Side-chain recognition of a Wbl-type domain protein

The target is the 4Fe-4S Wbl-type domain-containing protein of Phascolarctobacterium succinatutens.

Target sequence: MKAHVQYFCGHEADVDLVGSAAVRQQKLAGLKKSLCAACLAEAWNACVAGCLPREMSIDQWEREYPDCRRMKVDAEKGTVIAWVPENRA

Starting binder: MEELRKLMNELLEVAKEAAKEAPPEGRAVIERWYDEAEEIINEGKELREKVKEVLQRDQLPLVYNYMKDEKLFKEFRRIIIALIRLLR

Computed backbone of the complex, before any changes:
């Protein structure tokens, strides 16, 4: 079932919602507090500006990058991809 | 199994505390992330696979980035590392 939503950022979209009427209302309320996909992409680009992605083990990430705030998990490999500053280790 | 659920619950609680301290944009990102994570975890299937799905969500790095409190950031990080090790 499609529903119209205005996101927290003010952008609008039609979204496909599934479940009971109560579940759909809860999900719609959550979306209204969210950023849209375009705003999320923009936030990500700002977040990783000046950084390069490096794949590493979780042990290496824990040891070598204690302050790194930008990583993605690859649970199938048991590794992380960390965006690390070009001029910082 | 019980440790995996305990760590996931701790992760979500740290995110909820971080959302309270975040600026409005960060709060929106963190709250959406943990609401969706709770939905994934509460679906009736293998907990291990649900935890993997949560950790691989694209928004996780943004959640991290908006955690401005150093104590909450380090706790969130510690729990993620523990989860990855359990899933290995």
């Amino acid at each position: 079932m499609k529903a119209h939503v205005q996101y927290f950022c003010g952008h609008e979209a039609d979204v496909d919602l599934v479940g009971s009427a109560a579940v759909r209302q809860q999900k719609l309320a959550g979306l209204k507090k969210s950023l849209c996909a375009a705003c999320l992409a923009e936030a990500w680009n700002a977040c990783v500006a000046g950084c390069l992605p490096r794949e590493m083990s979780i042990d290496q990430w824990e040891r070598e990058y204690p302050d790194c705030r930008r990583m993605k998990v690859d649970a199938e490999k048991g590794t992380v991809i960390a965006w690390v500053p070009e001029n910082r280790a | 199994m019980e440790e995996l659920r305990k760590l996931m619950n701790e992760l979500l609680e740290v995110a909820k505390e971080a959302a309270k301290e975040a600026p409005p944009e960060g709060r929106a990102v963190i709250e959406r992330w943990y609401d969706e994570a709770e939905e994934i975890i509460n679906e009736g299937k293998e907990l291990r696979e649900k935890v993997k799905e949560v950790l691989q969500r694209d928004q996780l790095p943004l959640v991290y980035n908006y955690m401005k409190d150093e104590k909450l950031f380090k706790e969130f990080r510690r729990i993620i590392i523990a989860l990855i090790r359990l899933l290995r």

All structures and changes in binding described here are computed, not measured.

The first variant gives the binder Asn42Gly, Asn65Pro and Glu70Asp, and predicted binding holds steady. Position 42 makes no lasting contact, proline still meets target Cys47, and the shorter acid keeps the salt bridge to target Arg69. The starting binder remains the current lead.

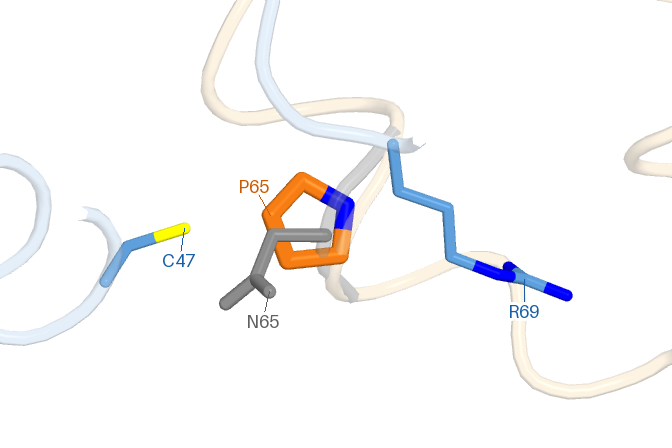
Asn65Pro beside target Cys47 and Arg69, with the old side chain gray, the new one orange and target residues blue. In every panel, a dashed line is a polar contact in that particular model; the text counts only contacts that most of the models share.

Lys45Arg with Asn65Phe leaves the modelled interaction much the same, and neither is kept. Position 45 lies outside the interface, and the phenyl ring, despite its size, meets only target Cys47, as asparagine does.

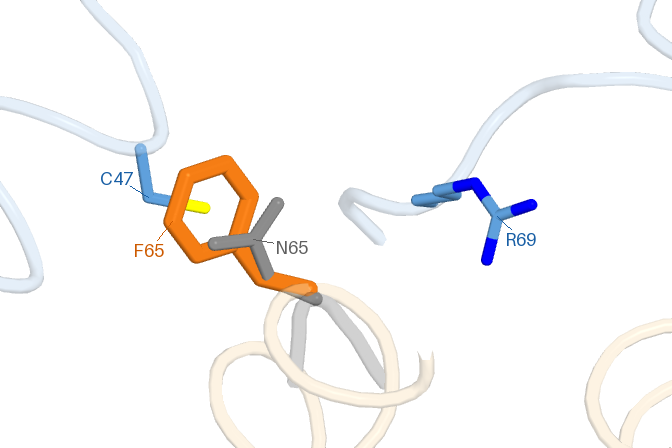
Asn65Phe with target Cys47 and Arg69.

Glu70Tyr and Ile84Phe are expected to make little difference and are set aside. Tyrosine trades the salt bridge to target Arg69 for a hydrogen bond to target Asp67. Phenylalanine extends the contact with target Ile58 and Val73 to Gly78 and Thr79, without net benefit.

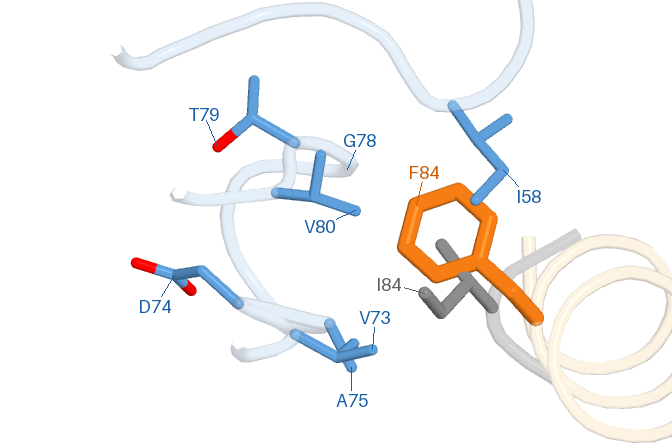
Ile84Phe among target Ile58, Val73, Gly78 and Thr79.

Gln56Phe with Arg77Tyr is predicted to weaken binding and is dropped. In the current lead, Gln56 hydrogen-bonds to the target backbone at Ala75, and Arg77 does so at Trp61, Glu62, Tyr65 and Pro66. Aromatic rings probably cannot reproduce these bonds, but the variant cannot be placed reliably, so its contacts are unknown.

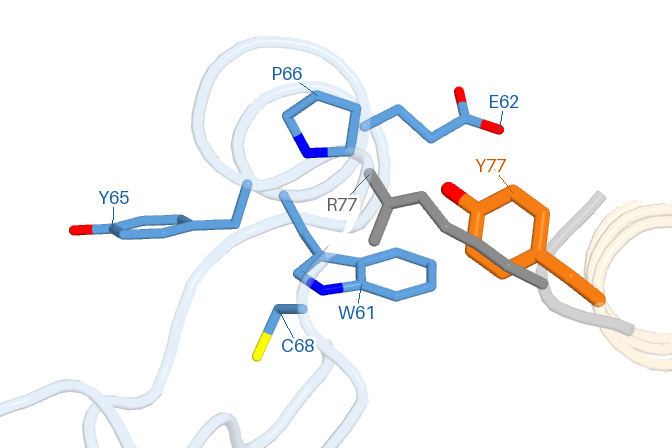
Arg77Tyr with target Trp61, Glu62, Tyr65 and Pro66.

Asn65Trp, Met67Lys and Phe73Trp together preserve predicted binding and are not adopted. The binder shifts, its Trp73 lying against target Trp61, Cys68 and Arg69 while its Trp65 finds no stable partner. Lysine retains the main-chain hydrogen bond to target Arg69.

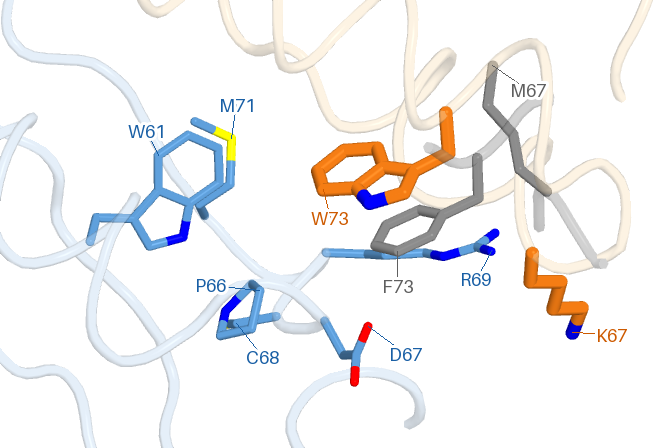
Phe73Trp and Met67Lys near target Trp61, Cys68 and Arg69.

With Glu25Ile and Gln56Ser, the modelled interaction is about as strong, and the current lead stands. Isoleucine only grazes target Leu35, and serine gives up the hydrogen bond to target Ala75, suggesting that neither original contact is essential.

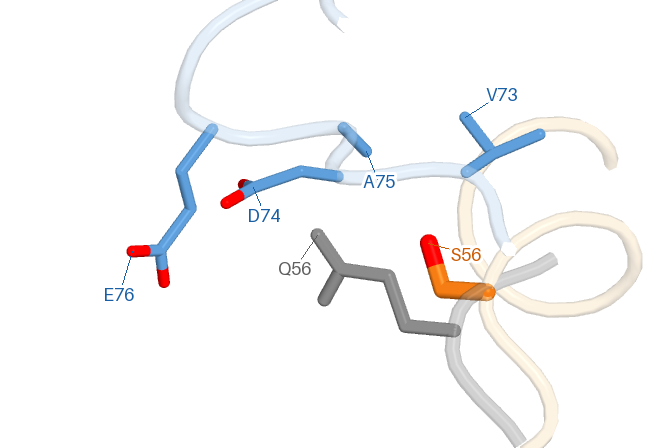
Gln56Ser beside target Val73 to Glu76.

Leu62Thr, Tyr64Phe and Arg88Lys are expected neither to help nor to hurt, and are left behind. Threonine loses target Trp44, phenylalanine keeps target Arg69 but loses Trp61 and Met71, and lysine leaves target Asp59 for Gly78. New contacts, including a salt bridge from binder Asp35 to target Lys33, may compensate.

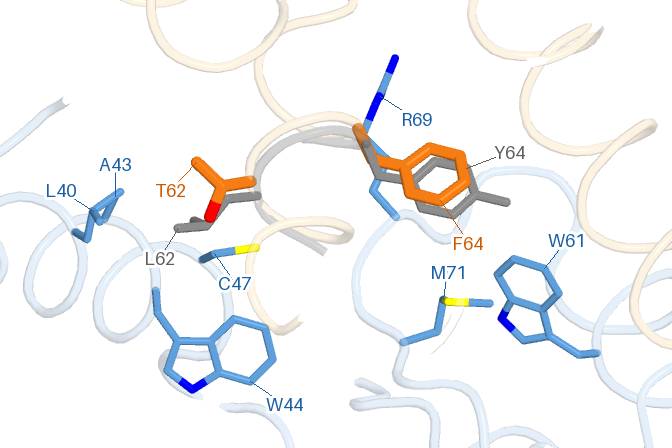
Tyr64Phe and Leu62Thr with target Ala43, Trp44, Trp61, Arg69 and Met71.

Arg32Ser, Asn65Phe and Arg88Gln are predicted to boost binding, and this variant becomes the current lead. The ring now spans target Cys47, Arg69 and Arg70, where arginine's long side chain offers a suitable surface for an aromatic group. Glutamine exchanges the salt bridge with target Asp59 for a hydrogen bond to the backbone of target Ala75, while serine surrenders most of the contact with target Leu31 and Ser34. Asn65Phe brings no gain in its earlier pairing, so the credit belongs to the combination.

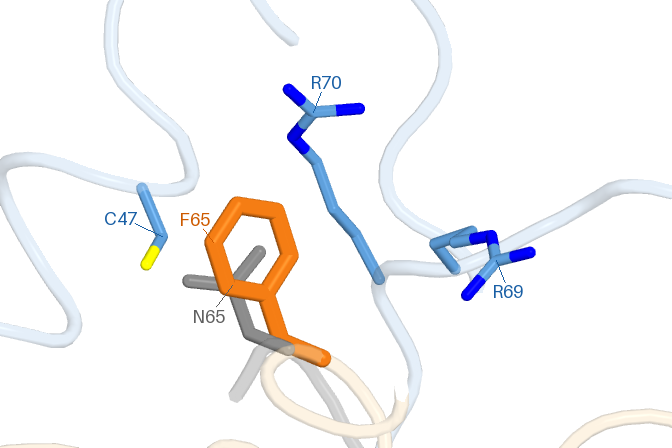
Asn65Phe with target Cys47, Arg69 and Arg70.

With Met67Ile and Phe73Leu, the modelled interaction gets stronger, and both join the current lead. Isoleucine keeps the main-chain bond to target Arg69, which leucine touches more lightly than the ring it replaces. Binder Leu55 gains contact with target Ala75, but the contacts offer no clear explanation.

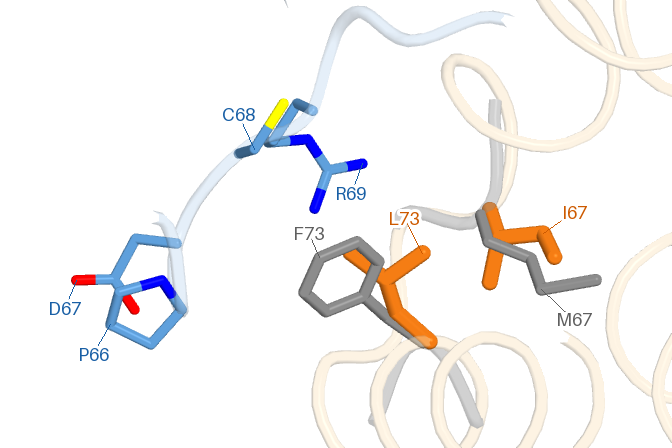
Phe73Leu and Met67Ile beside target Pro66 to Arg69.

Ala28Glu and Leu87Met have no appreciable effect on predicted binding and are not kept. Position 28 rests against target Phe8 either way, and position 87 still only brushes target Ala75.

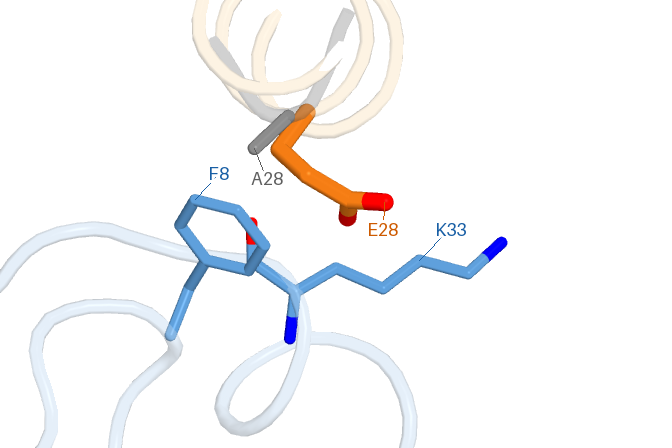
Ala28Glu with target Phe8 and Lys33.

The variant carrying Tyr64Leu and Lys71Glu is expected to be a much weaker binder and is discarded. Leucine reaches target Arg69 and Met71 but loses Trp61, while binder position 71 has no lasting contact in either form. Phe64 also loses target Trp61 in an earlier, neutral variant, so the ring itself may matter more than that contact. The charge reversal could also contribute.

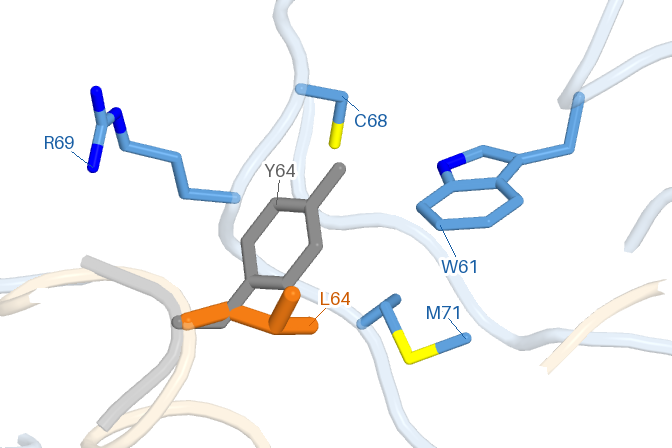
Tyr64Leu among target Trp61, Cys68, Arg69 and Met71.

Leu55His with Arg77Gln is predicted to diminish binding sharply and is rejected. Glutamine still touches target Trp61 but loses the hydrogen bonds to the target backbone, plausibly because it lacks arginine's reach and array of donors. Histidine leaves target Ala75, and binder Gln56 also lets go of that loop, so the cost may be shared.

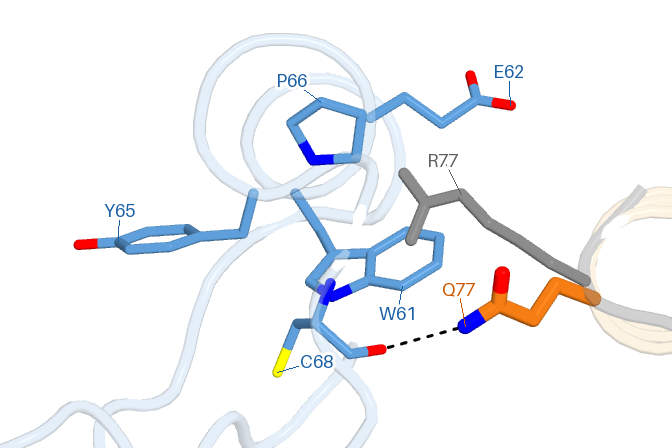
Arg77Gln with target Trp61, Glu62, Tyr65 and Pro66.

Gln56Ser and Leu83Ile leave predicted binding level, so the current lead stays. Serine forfeits the hydrogen bonds to the target backbone at Ala75 and Glu76, which again suggests that this glutamine is dispensable. Position 83 remains out of contact.

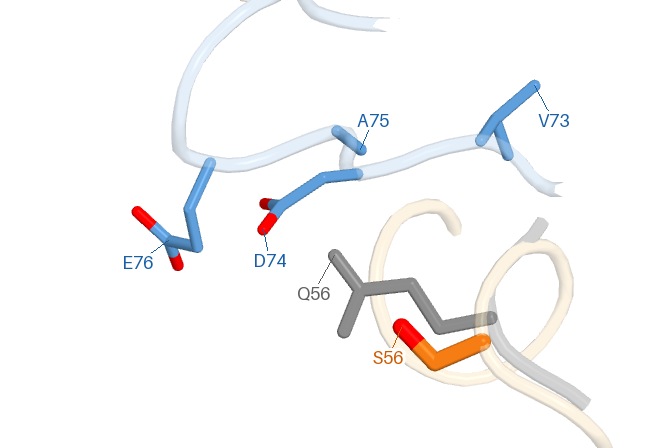
Gln56Ser near target Ala75 and Glu76.

Phe65Ala and Gln88Phe are expected to hurt greatly and are dropped. Alanine hardly reaches target Cys47, Arg69 and Arg70, and the main-chain bond from position 65 to target Arg69 disappears. Phe88 lies against target Ala75 and Gly78 but lacks glutamine's hydrogen bond. Removing the ring at 65 is a likely cause, though it is not tested alone.

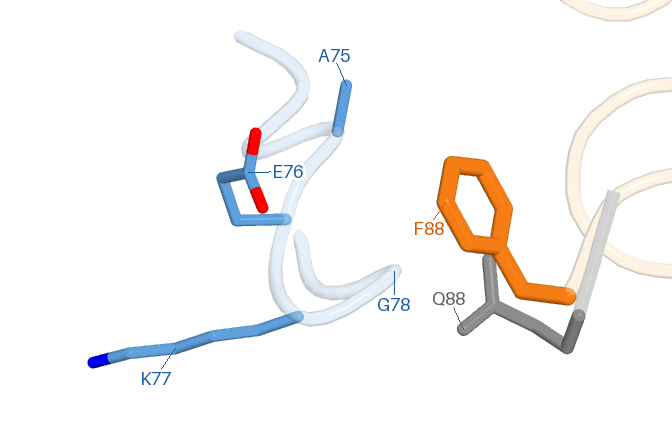
Gln88Phe beside target Ala75 to Gly78.

After Glu39Asp and Glu49Asp, the modelled interaction is essentially unchanged, and neither is retained. The shorter acids withdraw from target Lys27 and Glu76, respectively. Easing the like-charge approach to Glu76 brings no evident reward.

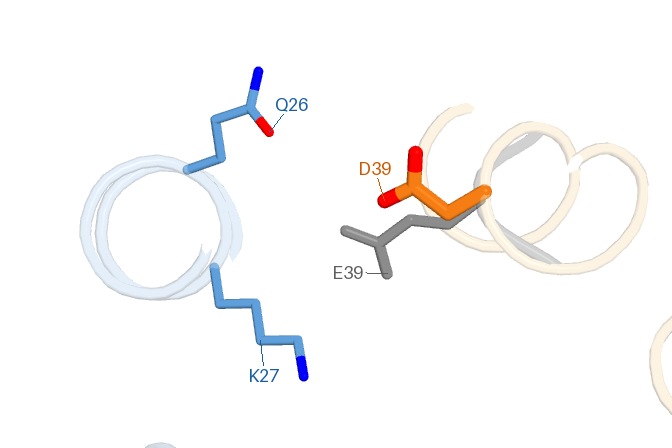
Glu39Asp with target Gln26 and Lys27.

Pro24Arg with Ala28Leu is expected to bind about as well as the current lead and does not replace it. Arginine finds no steady partner, and leucine meets target Phe8 just as alanine and glutamate do, suggesting an undemanding site.

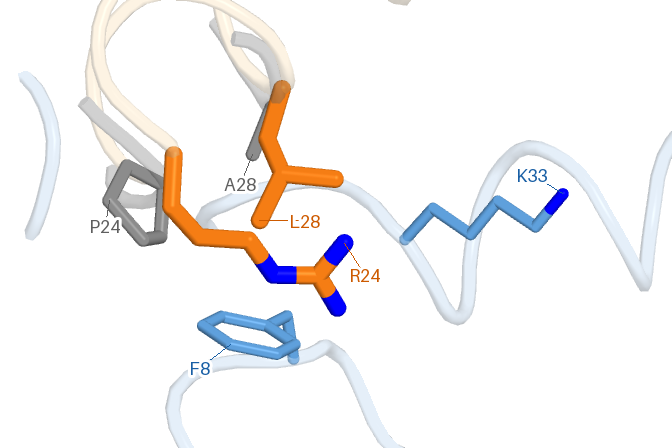
Ala28Leu and Pro24Arg near target Phe8 and Lys33.

Gln56Ser and Arg85Lys are predicted to be neutral and are not carried forward. Serine again loses the target loop around Ala75. Lysine preserves the salt bridges to target Asp59 and Glu62, so a positive charge seems sufficient there.

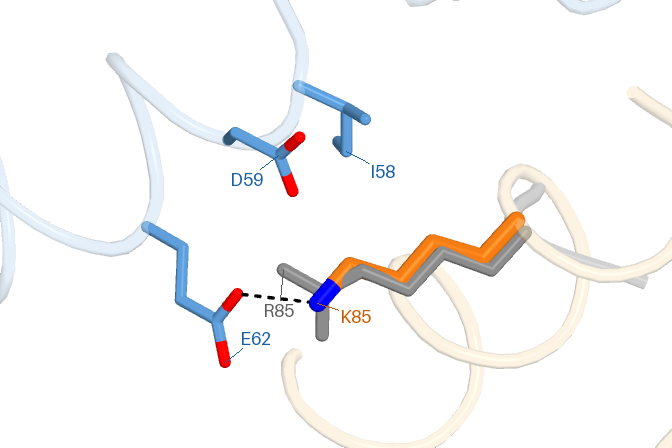
Arg85Lys with target Ile58, Asp59 and Glu62.

With Phe65Ile and Ile67Lys, the modelled interaction gets far weaker, and both are discarded. The binder shifts, Ile65 loses the ring's contacts, and Lys67 puts a positive charge near target Arg69 in place of a main-chain bond. Lys67 is tolerated in an earlier variant, so repulsion alone is a doubtful explanation, and the missing ring probably contributes.

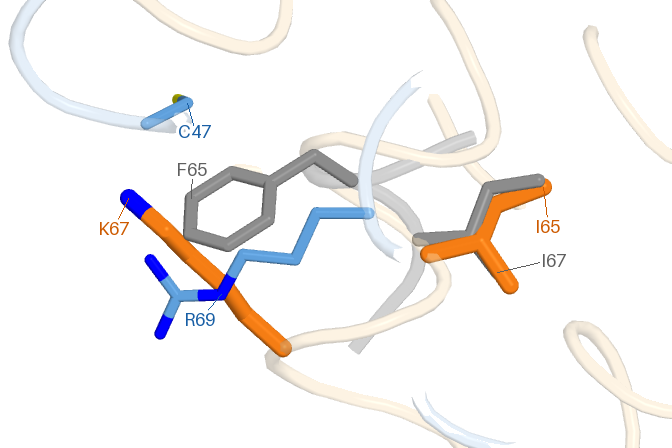
Phe65Ile and Ile67Lys near target Cys47 and Arg69, with the old binder laid onto the new pose.

Gly26Glu and Ile79Lys are predicted to strengthen binding and enter the current lead. Neither position holds a target contact before or after, although binder Glu25, Val29 and Gln56 gain contacts with target Phe8, Leu40 and Asp74, respectively. The effect may be indirect, perhaps because glutamate supports a helix better than glycine does.

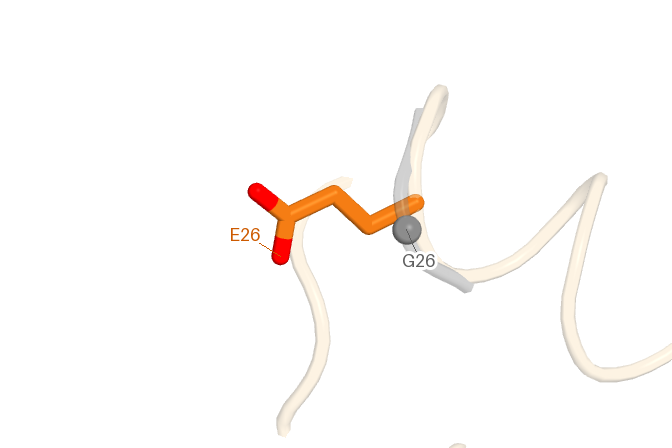
Gly26Glu, with no target residue close enough to be drawn.

This last variant is the best overall and is expected to be a far stronger binder than the starting design. It carries Gly26Glu, Arg32Ser, Asn65Phe, Met67Ile, Phe73Leu, Ile79Lys and Arg88Gln.

Final binder: MEELRKLMNELLEVAKEAAKEAPPEERAVIESWYDEAEEIINEGKELREKVKEVLQRDQLPLVYFYIKDEKLLKEFRRKIIALIRLLQ

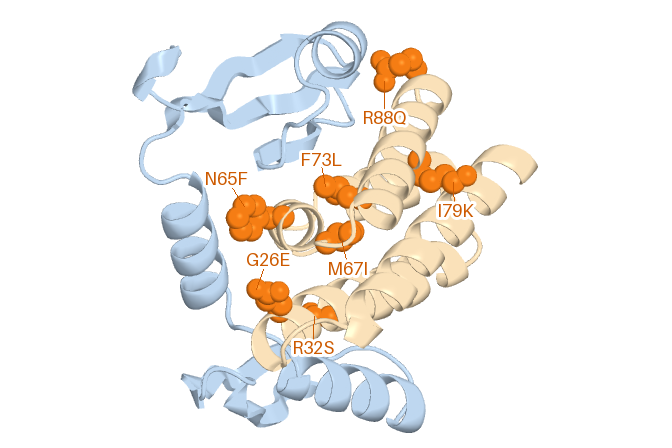
The final complex, with the target pale blue, the binder pale orange and side chains that differ from the start as orange spheres.

The predictions favor a binder with aromatic rings at 64 and 65, covering the target surface formed by Cys47, Trp61 and Arg69 to Met71, and with arginine at 77 to bond to the target backbone at Trp61, Glu62 and Tyr65. The best model supports these with a main-chain bond from Ile67 to target Arg69, nonpolar residues at 61 and 62 against target Trp44, and isoleucines at 81 and 84 against target Ile58. Either arginine or lysine at 85 suits target Asp59 and Glu62. Binder position 28 accepts varied side chains, and 56 accepts serine.

The predictions disfavor exchanging the rings at 64 and 65 for aliphatic side chains, or replacing Arg77 with tyrosine or glutamine. Because every variant combines edits, these preferences are inferred from the overall pattern.